# Side-chain changes in a minibinder against a Rieske domain

The surface this binder covers is mostly loop: a stretch rich in valine, leucine, methionine and proline, with histidines nearby and glutamates at its margins. It belongs to a Rieske domain-containing protein from an unclassified member of candidate division Zixibacteria.

Target sequence: MADYKVAKLGEVPPGKTKIVTAGKKELVLCNIEGVYYCIDNVCTHDEGPLGEGVLEGDVIECPRHGAQFKVTTGEVVLMPAVVPIATYPVRLQGDQITVTLEG

The starting design, a helical minibinder of 81 residues: MERYLAFFYGFNVEEVLRALREFSEEERERILRRFFRKLVDFFQRRVERERLSRRERREFHREIMRNAPRAFVEFVEELRR

The two are predicted to dock like this:
């Protein structure tokens, strides 16, 4: 298990996302009303880049075929995806935002 | 396999697990992938044919989810024919 500093406070405004790097992985850091969530940048349907999609509330929409996921839980909201997206724990440490990868 | 089963959580997942009991892990994965391919095709065809709005697509998705465990059991039973 490893922690990665992926952003500083203020880099991702409320309601916005940012594609970030943790080790060799690309992830999407999401800010929902001041609370941070982090998911894979790879849609489970066709590997589309979720970080290029639109975040509305707690749901992100993949730009390729419109699959939707809750960023809080990873659960599928709308097909064509049927498999949840992976989520990663996020912590605030001072002004640093860190993400934990388990594997 | 476990990732596909998440689609059924909140429903009668025990029914789905029972239908899969007699299959190997490789067969279970294949059966689940095949079922979901059909399910997604069914969804996409209806969306296109009826030009469903975003809200209507979400409603249809939820309807599909509610019926998915029974539909899966029927799908597995048809494999036996």

All structures and effects on binding described here came from computation, not experiment.

At the start, binder helix 1 lay against target V82, V83 and P84, while helix 3 covered target L78, M79, P80 and V82. On helix 4, H61 hydrogen-bonded to the backbone of target V77 and M79, and R54 formed salt bridges with target E56 and E61.

Each trial altered the incumbent, the best design so far, and was ranked against it. Below, residues belong to the binder unless marked as the target's.

## Trial 1: F43W

F43, on helix 3, rested against target L78 and M79. Changing it to tryptophan was predicted to strengthen binding, and W43 was carried forward.

The larger ring kept both partners and reached target P80, probably burying more of this nonpolar loop. Nearby, L39 met target M79 and Q44 gained a hydrogen bond to target H45, while Y4 left target V82.

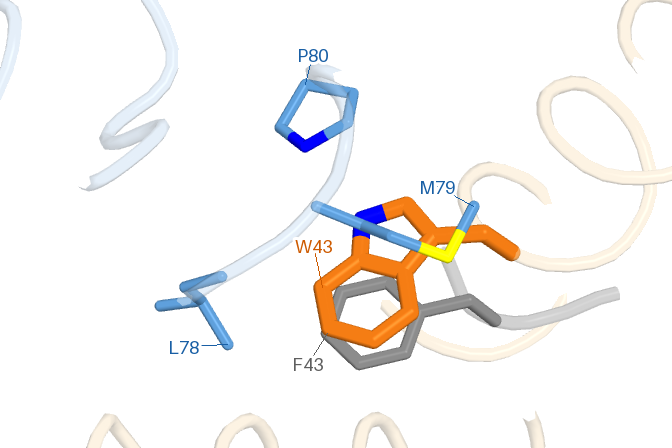
F43W beside target L78, M79 and P80, with the old side chain in gray, the new one in orange and target residues in blue. Each close-up shows one of several predicted models, with close polar atoms joined by dashes; the discussion ignores those that don't recur across predictions.

## Trial 2: R51G

R51 sat in a binder loop and made no lasting contact with the target. With glycine there, the design ranked about the same, so the incumbent stayed. Glycine made no steady contact either, suggesting that the interface depended little on this side chain.

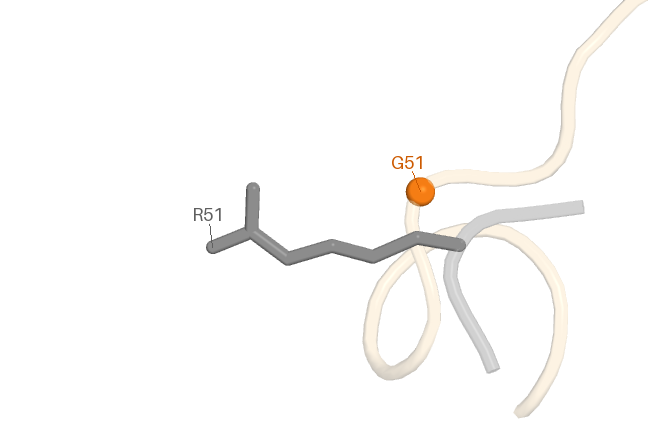
R51G, with no target residue near enough to draw.

## Trial 3: F36L

Leucine replaced F36, a helix 3 residue touching target V82. The variant ranked lower.

L36 still touched that valine, and V40 gained target M79, but L39 lost target M79 and Q44 lost its hydrogen bond to target H45. The smaller side chain may have let the helix settle differently.

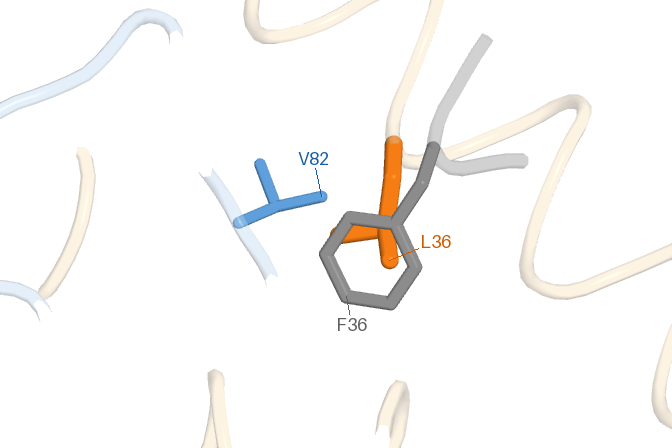
F36L beside target V82.

## Trial 4: V40M

V40, on helix 3, lay against target P80. Methionine in its place was predicted to weaken binding.

M40 met target V82 instead, as did Y4, and the hydrogen bond from Q44 to target H45 disappeared. A long side chain probably fitted poorly where compact valine had sat close to the loop.

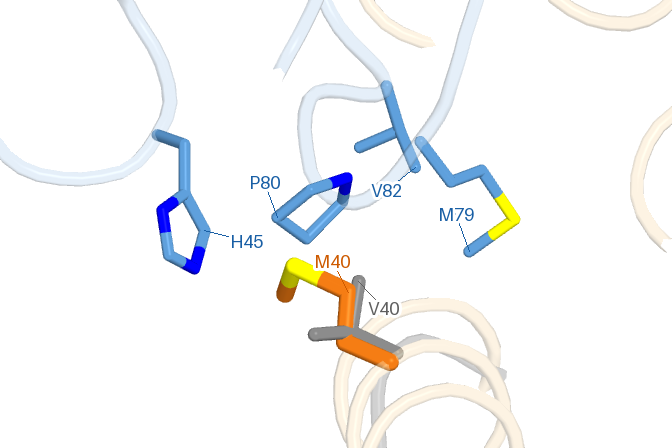
V40M among target H45, M79, P80 and V82.

## Trial 5: F7L and R58A

F7, on helix 1, contacted target M79 and V82, while R58, on helix 4, only grazed target Q68 and L78. With leucine and alanine in their respective places, the design ranked far lower.

The binder could not be placed reliably, leaving no new contacts to interpret. Loss of aromatic packing at position 7 was a plausible cause, but neither change was tested alone.

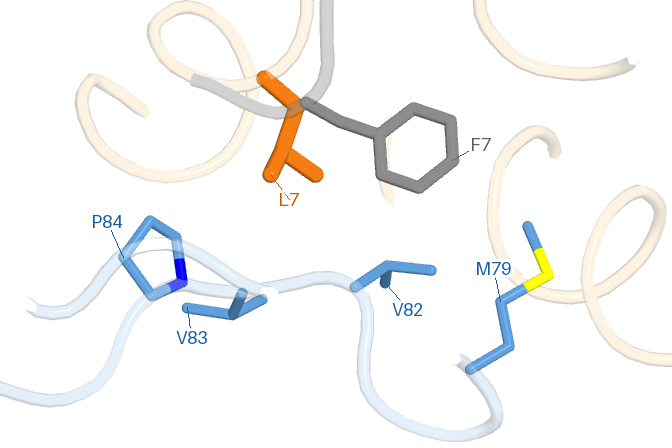
F7L with target M79, V82, V83 and P84.

## Trial 6: R3E and W43F

This trial reversed the charge of R3, which touched target V83 from helix 1, and put phenylalanine back in place of W43, which covered target L78, M79 and P80. The pair was predicted to weaken binding.

E3 still touched target V83, but F43 fell short of target P80, and the L39 and Q44 contacts gained in trial 1 vanished. Undoing that earlier change could explain the result, leaving the effect of R3E uncertain.

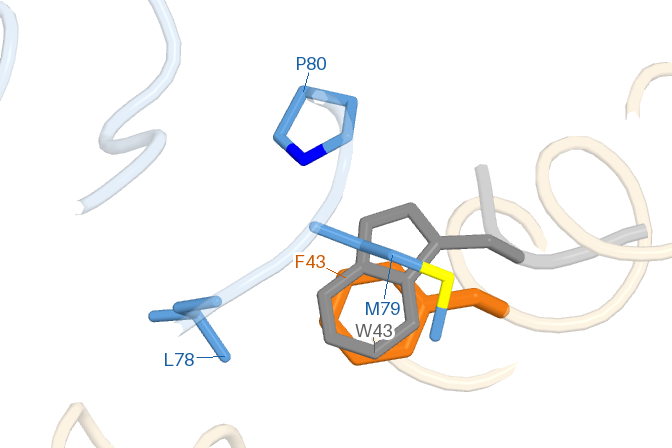
W43F beside target L78, M79 and P80.

## Trial 7: Q44M

Q44, on helix 3, hydrogen-bonded to target H45. The methionine variant ranked higher and became the incumbent.

M44 gave up the hydrogen bond and nestled against target H45, H65 and P80. Histidine rings offer flat faces as well as polar edges, and a flexible, nonpolar side chain likely gained more by covering them than glutamine had from a bond that water could also supply.

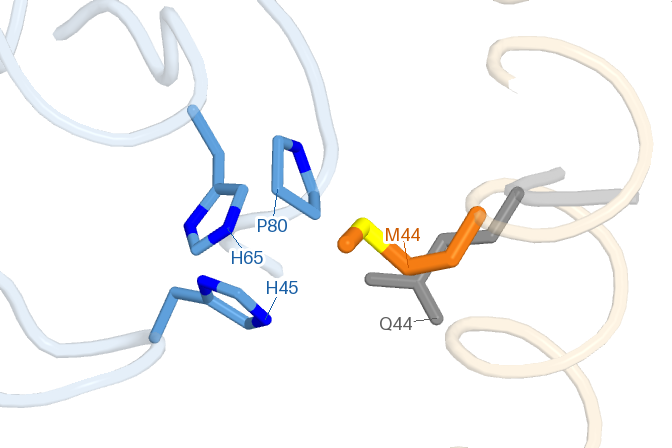
Q44M with target H45, H65 and P80.

## Trial 8: L39F

L39 touched target M79 from helix 3. Phenylalanine here was predicted to weaken binding. Despite its size, F39 only brushed that methionine, perhaps because a rigid ring could not turn toward it as leucine had.

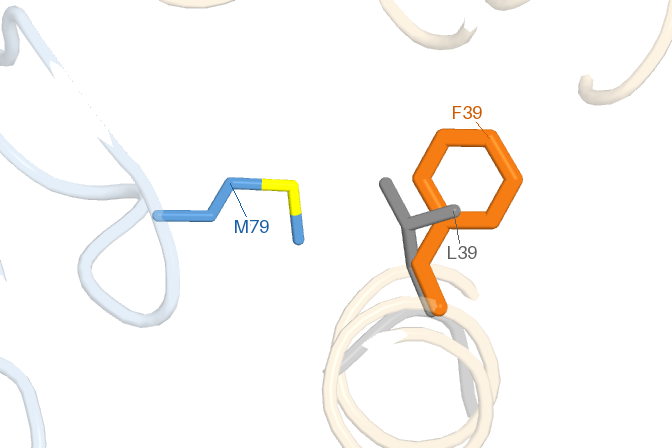
L39F beside target M79.

## Trial 9: F36I

F36, still resting on target V82, was changed to isoleucine. The design ranked below the incumbent.

I36 kept the valine contact, but L39 lost target M79, as in trial 3. The ring at position 36 may therefore have helped hold its neighbour against the target.

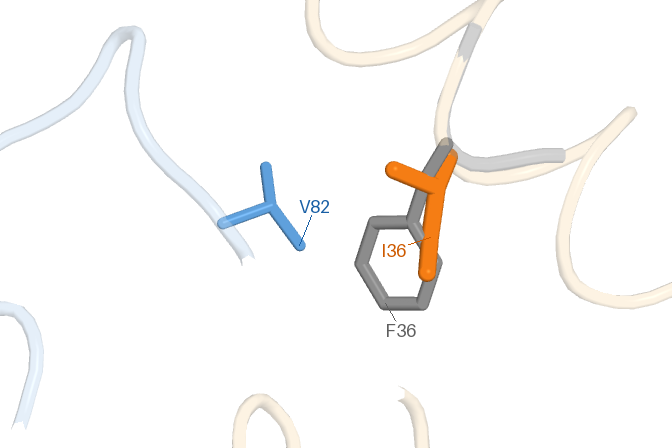
F36I beside target V82.

## Trial 10: Y9K and F36L

Y9, a loop residue with no stable partner on the target, became lysine, and F36, against target V82, became leucine. Together they were predicted to strengthen binding, and both entered the incumbent.

K9 formed a salt bridge with target E75 and a hydrogen bond to the backbone of target V76. L36 kept target V82, while L39 again lost target M79. Since F36L alone had ranked lower, the lysine's polar contacts were the likelier source of the gain. That earlier test preceded Q44M, however, and Y9K was never tried alone.

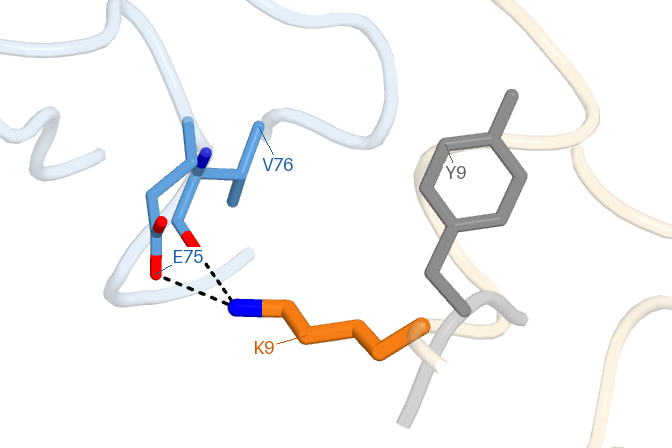
Y9K with target E75 and V76.

## Trial 11: M44S

Serine replaced M44, which lay across target H45, H65 and P80. The design ranked far lower.

S44 had no persistent contact, presumably being too short to reach those rings. V40 shifted from target V82 to M79, and R58 engaged target Q68 and L78, but these adjustments evidently did not compensate.

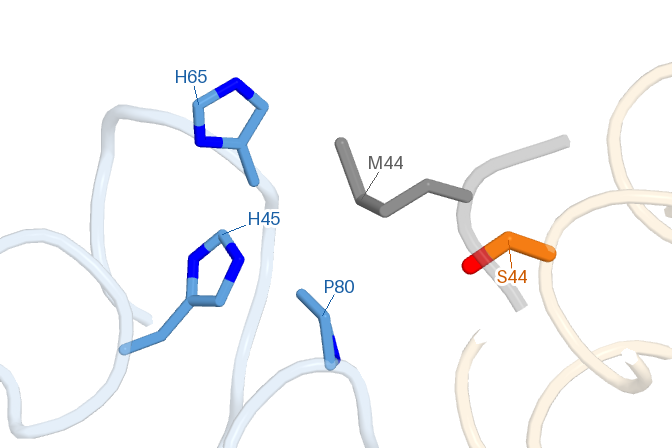
M44S with target H45, H65 and P80.

## Trial 12: W43F

W43, spanning target L78, M79 and P80, was returned to phenylalanine with no accompanying change. Predicted binding weakened.

F43 again missed target P80, and V40 traded target V82 for M79. Although R58 and H61 added contacts, the result supported the inference that tryptophan's wider reach mattered.

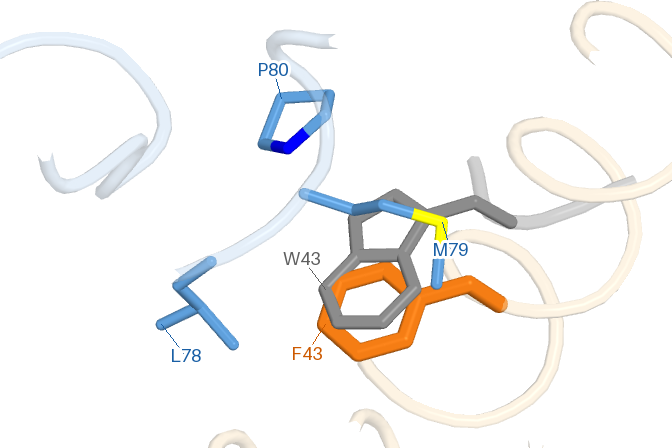
W43F against target L78, M79 and P80.

## Trial 13: V40Y and W43S

V40, touching target P80 and V82, grew to tyrosine, while W43, over target L78, M79 and P80, shrank to serine. This combination ranked far below the incumbent.

No dependable bound arrangement emerged. Crowding at position 40 and lost nonpolar surface at position 43 were both possible causes, and the trial could not separate them.

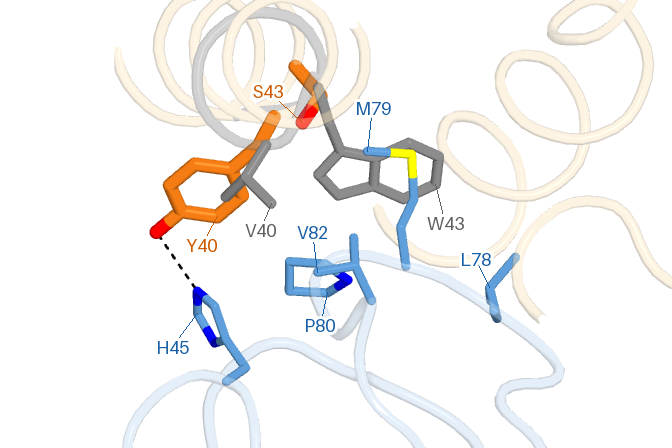
V40Y and W43S among target H45, L78, M79, P80 and V82.

## Trial 14: R3V and M44Y

Valine replaced R3, next to target V83, and tyrosine replaced M44, against target H45, H65 and P80. These changes were predicted to weaken binding.

Both positions kept their partners, and Y44 even added a hydrogen bond to target H45. The contacts did not explain the decline or show which change caused it.

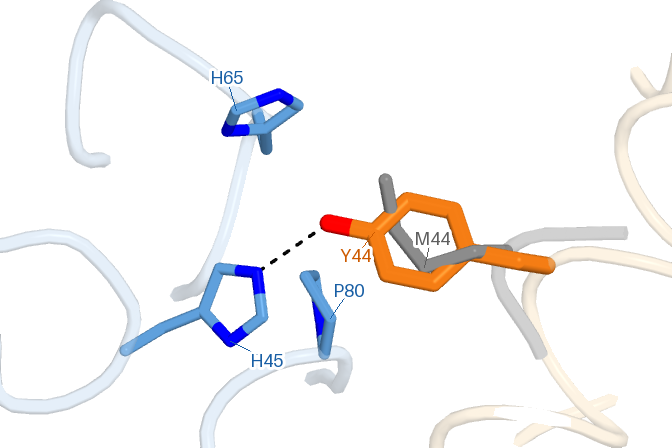
M44Y with target H45, H65 and P80.

## Trial 15: R3E and K9F

R3 touched target V83, and K9 held target E75 and the backbone of target V76. With glutamate at position 3 and phenylalanine at position 9, the design ranked lower.

Neither new residue kept a steady contact, and helix 1 rearranged: F7 moved from target M79 and V82 to target E75 and P84, and Y4 replaced A6 against target P84. Losing the salt bridge probably contributed, though the charge reversal may have mattered too.

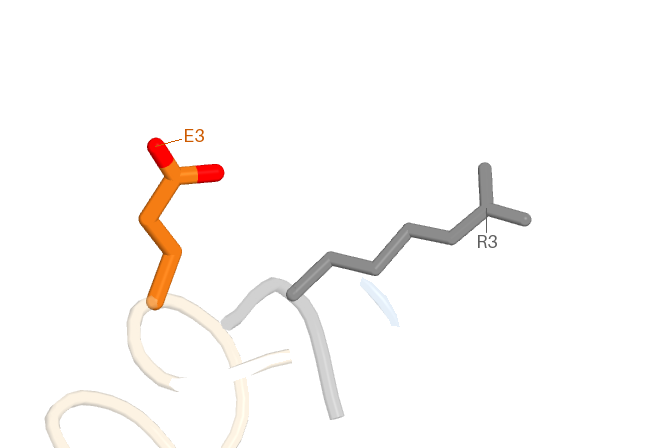
R3E, with the old binder laid onto the new pose and no target residue near enough to draw.

## Trial 16: V40W

V40, tucked against target P80 and V82, was changed to tryptophan. This was predicted to weaken binding greatly.

The binder's position on the target became uncertain. Taken with V40M, the result suggested a space too tight for large side chains, even nonpolar ones.

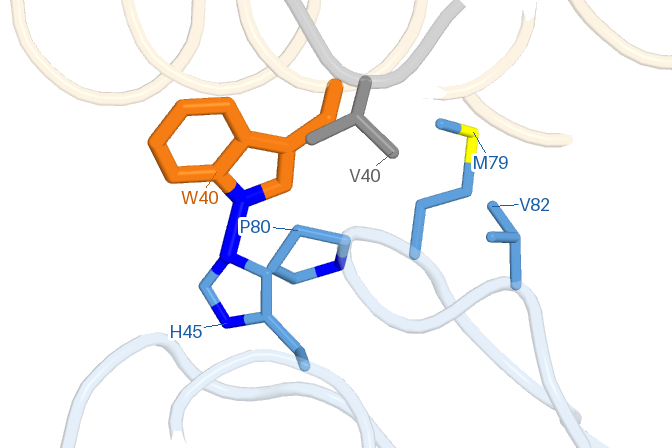
V40W among target H45, M79, P80 and V82.

## Trial 17: W43Y and I64K

Tyrosine replaced W43, which covered target L78, M79 and P80, and lysine replaced I64, which touched target M79 from helix 4. The variant ranked lower.

Y43 hydrogen-bonded to the backbone of target M79 but missed target P80, and K64 scarcely reached the methionine. Either the smaller ring or a charge beside a nonpolar patch could have been responsible.

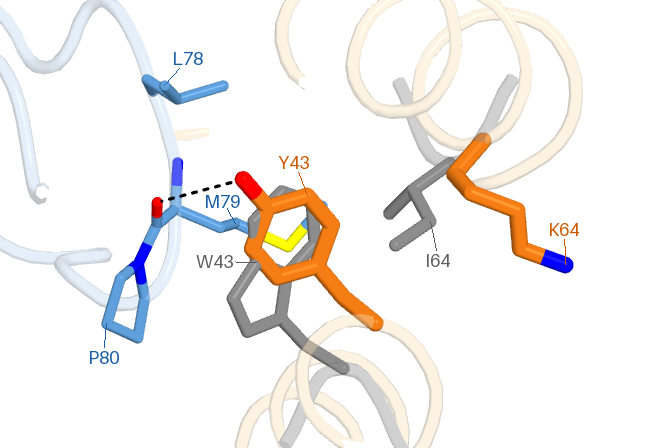
W43Y and I64K with target L78, M79 and P80.

## Trial 18: K9Y and W43F

K9, bonded to target E75 and V76, and W43, lying over target L78, M79 and P80, both reverted to their starting residues. Binding was predicted to weaken.

Y9 lost the polar contacts, F43 lost target P80, and M44 slipped off target H65. Because W43F alone had also ranked lower, the lysine's share remained unresolved.

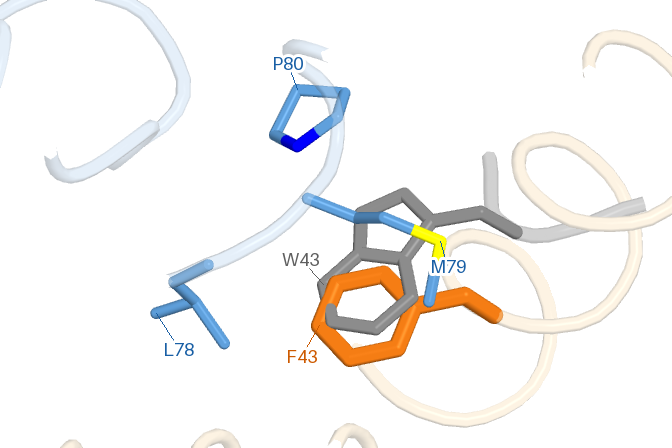
W43F next to target L78, M79 and P80.

## The final design: Y9K, F36L, F43W and Q44M

The incumbent from trial 10 was the best overall. It ranked far higher than the start, and its interface was predicted with confidence.

Final sequence: MERYLAFFKGFNVEEVLRALREFSEEERERILRRFLRKLVDFWMRRVERERLSRRERREFHREIMRNAPRAFVEFVEELRR

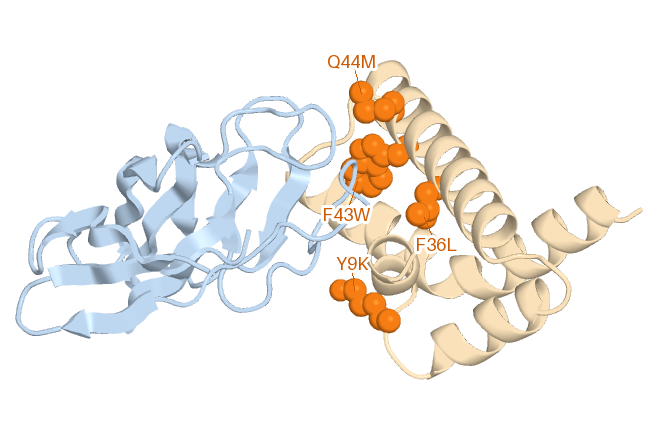
The final complex, with the target in pale blue, the binder in pale orange and side chains that differ from the start as orange spheres.

## What this target wants from a binder

The predictions favored close nonpolar coverage of the target loop from L78 to P84. The clearest preferences lay on helix 3: broad tryptophan at position 43 across target L78, M79 and P80, flexible methionine at 44 against target H45 and H65, and compact valine at 40. In single changes, leucine was preferred at 39 and phenylalanine at 36, although the final design carried L36.

Support for lysine at 9, facing target E75, and for keeping F7 and I64 against target M79 came only from paired changes. H61's backbone hydrogen bonds and R54's salt bridge to target E61 were present in both the starting and final models, but neither residue was varied.

The predictions argued against bulk at position 40, a smaller ring at 43 and a short polar residue at 44. Overall, they favored side chains sized to the central nonpolar surface, with charged partners for the glutamates at its edge.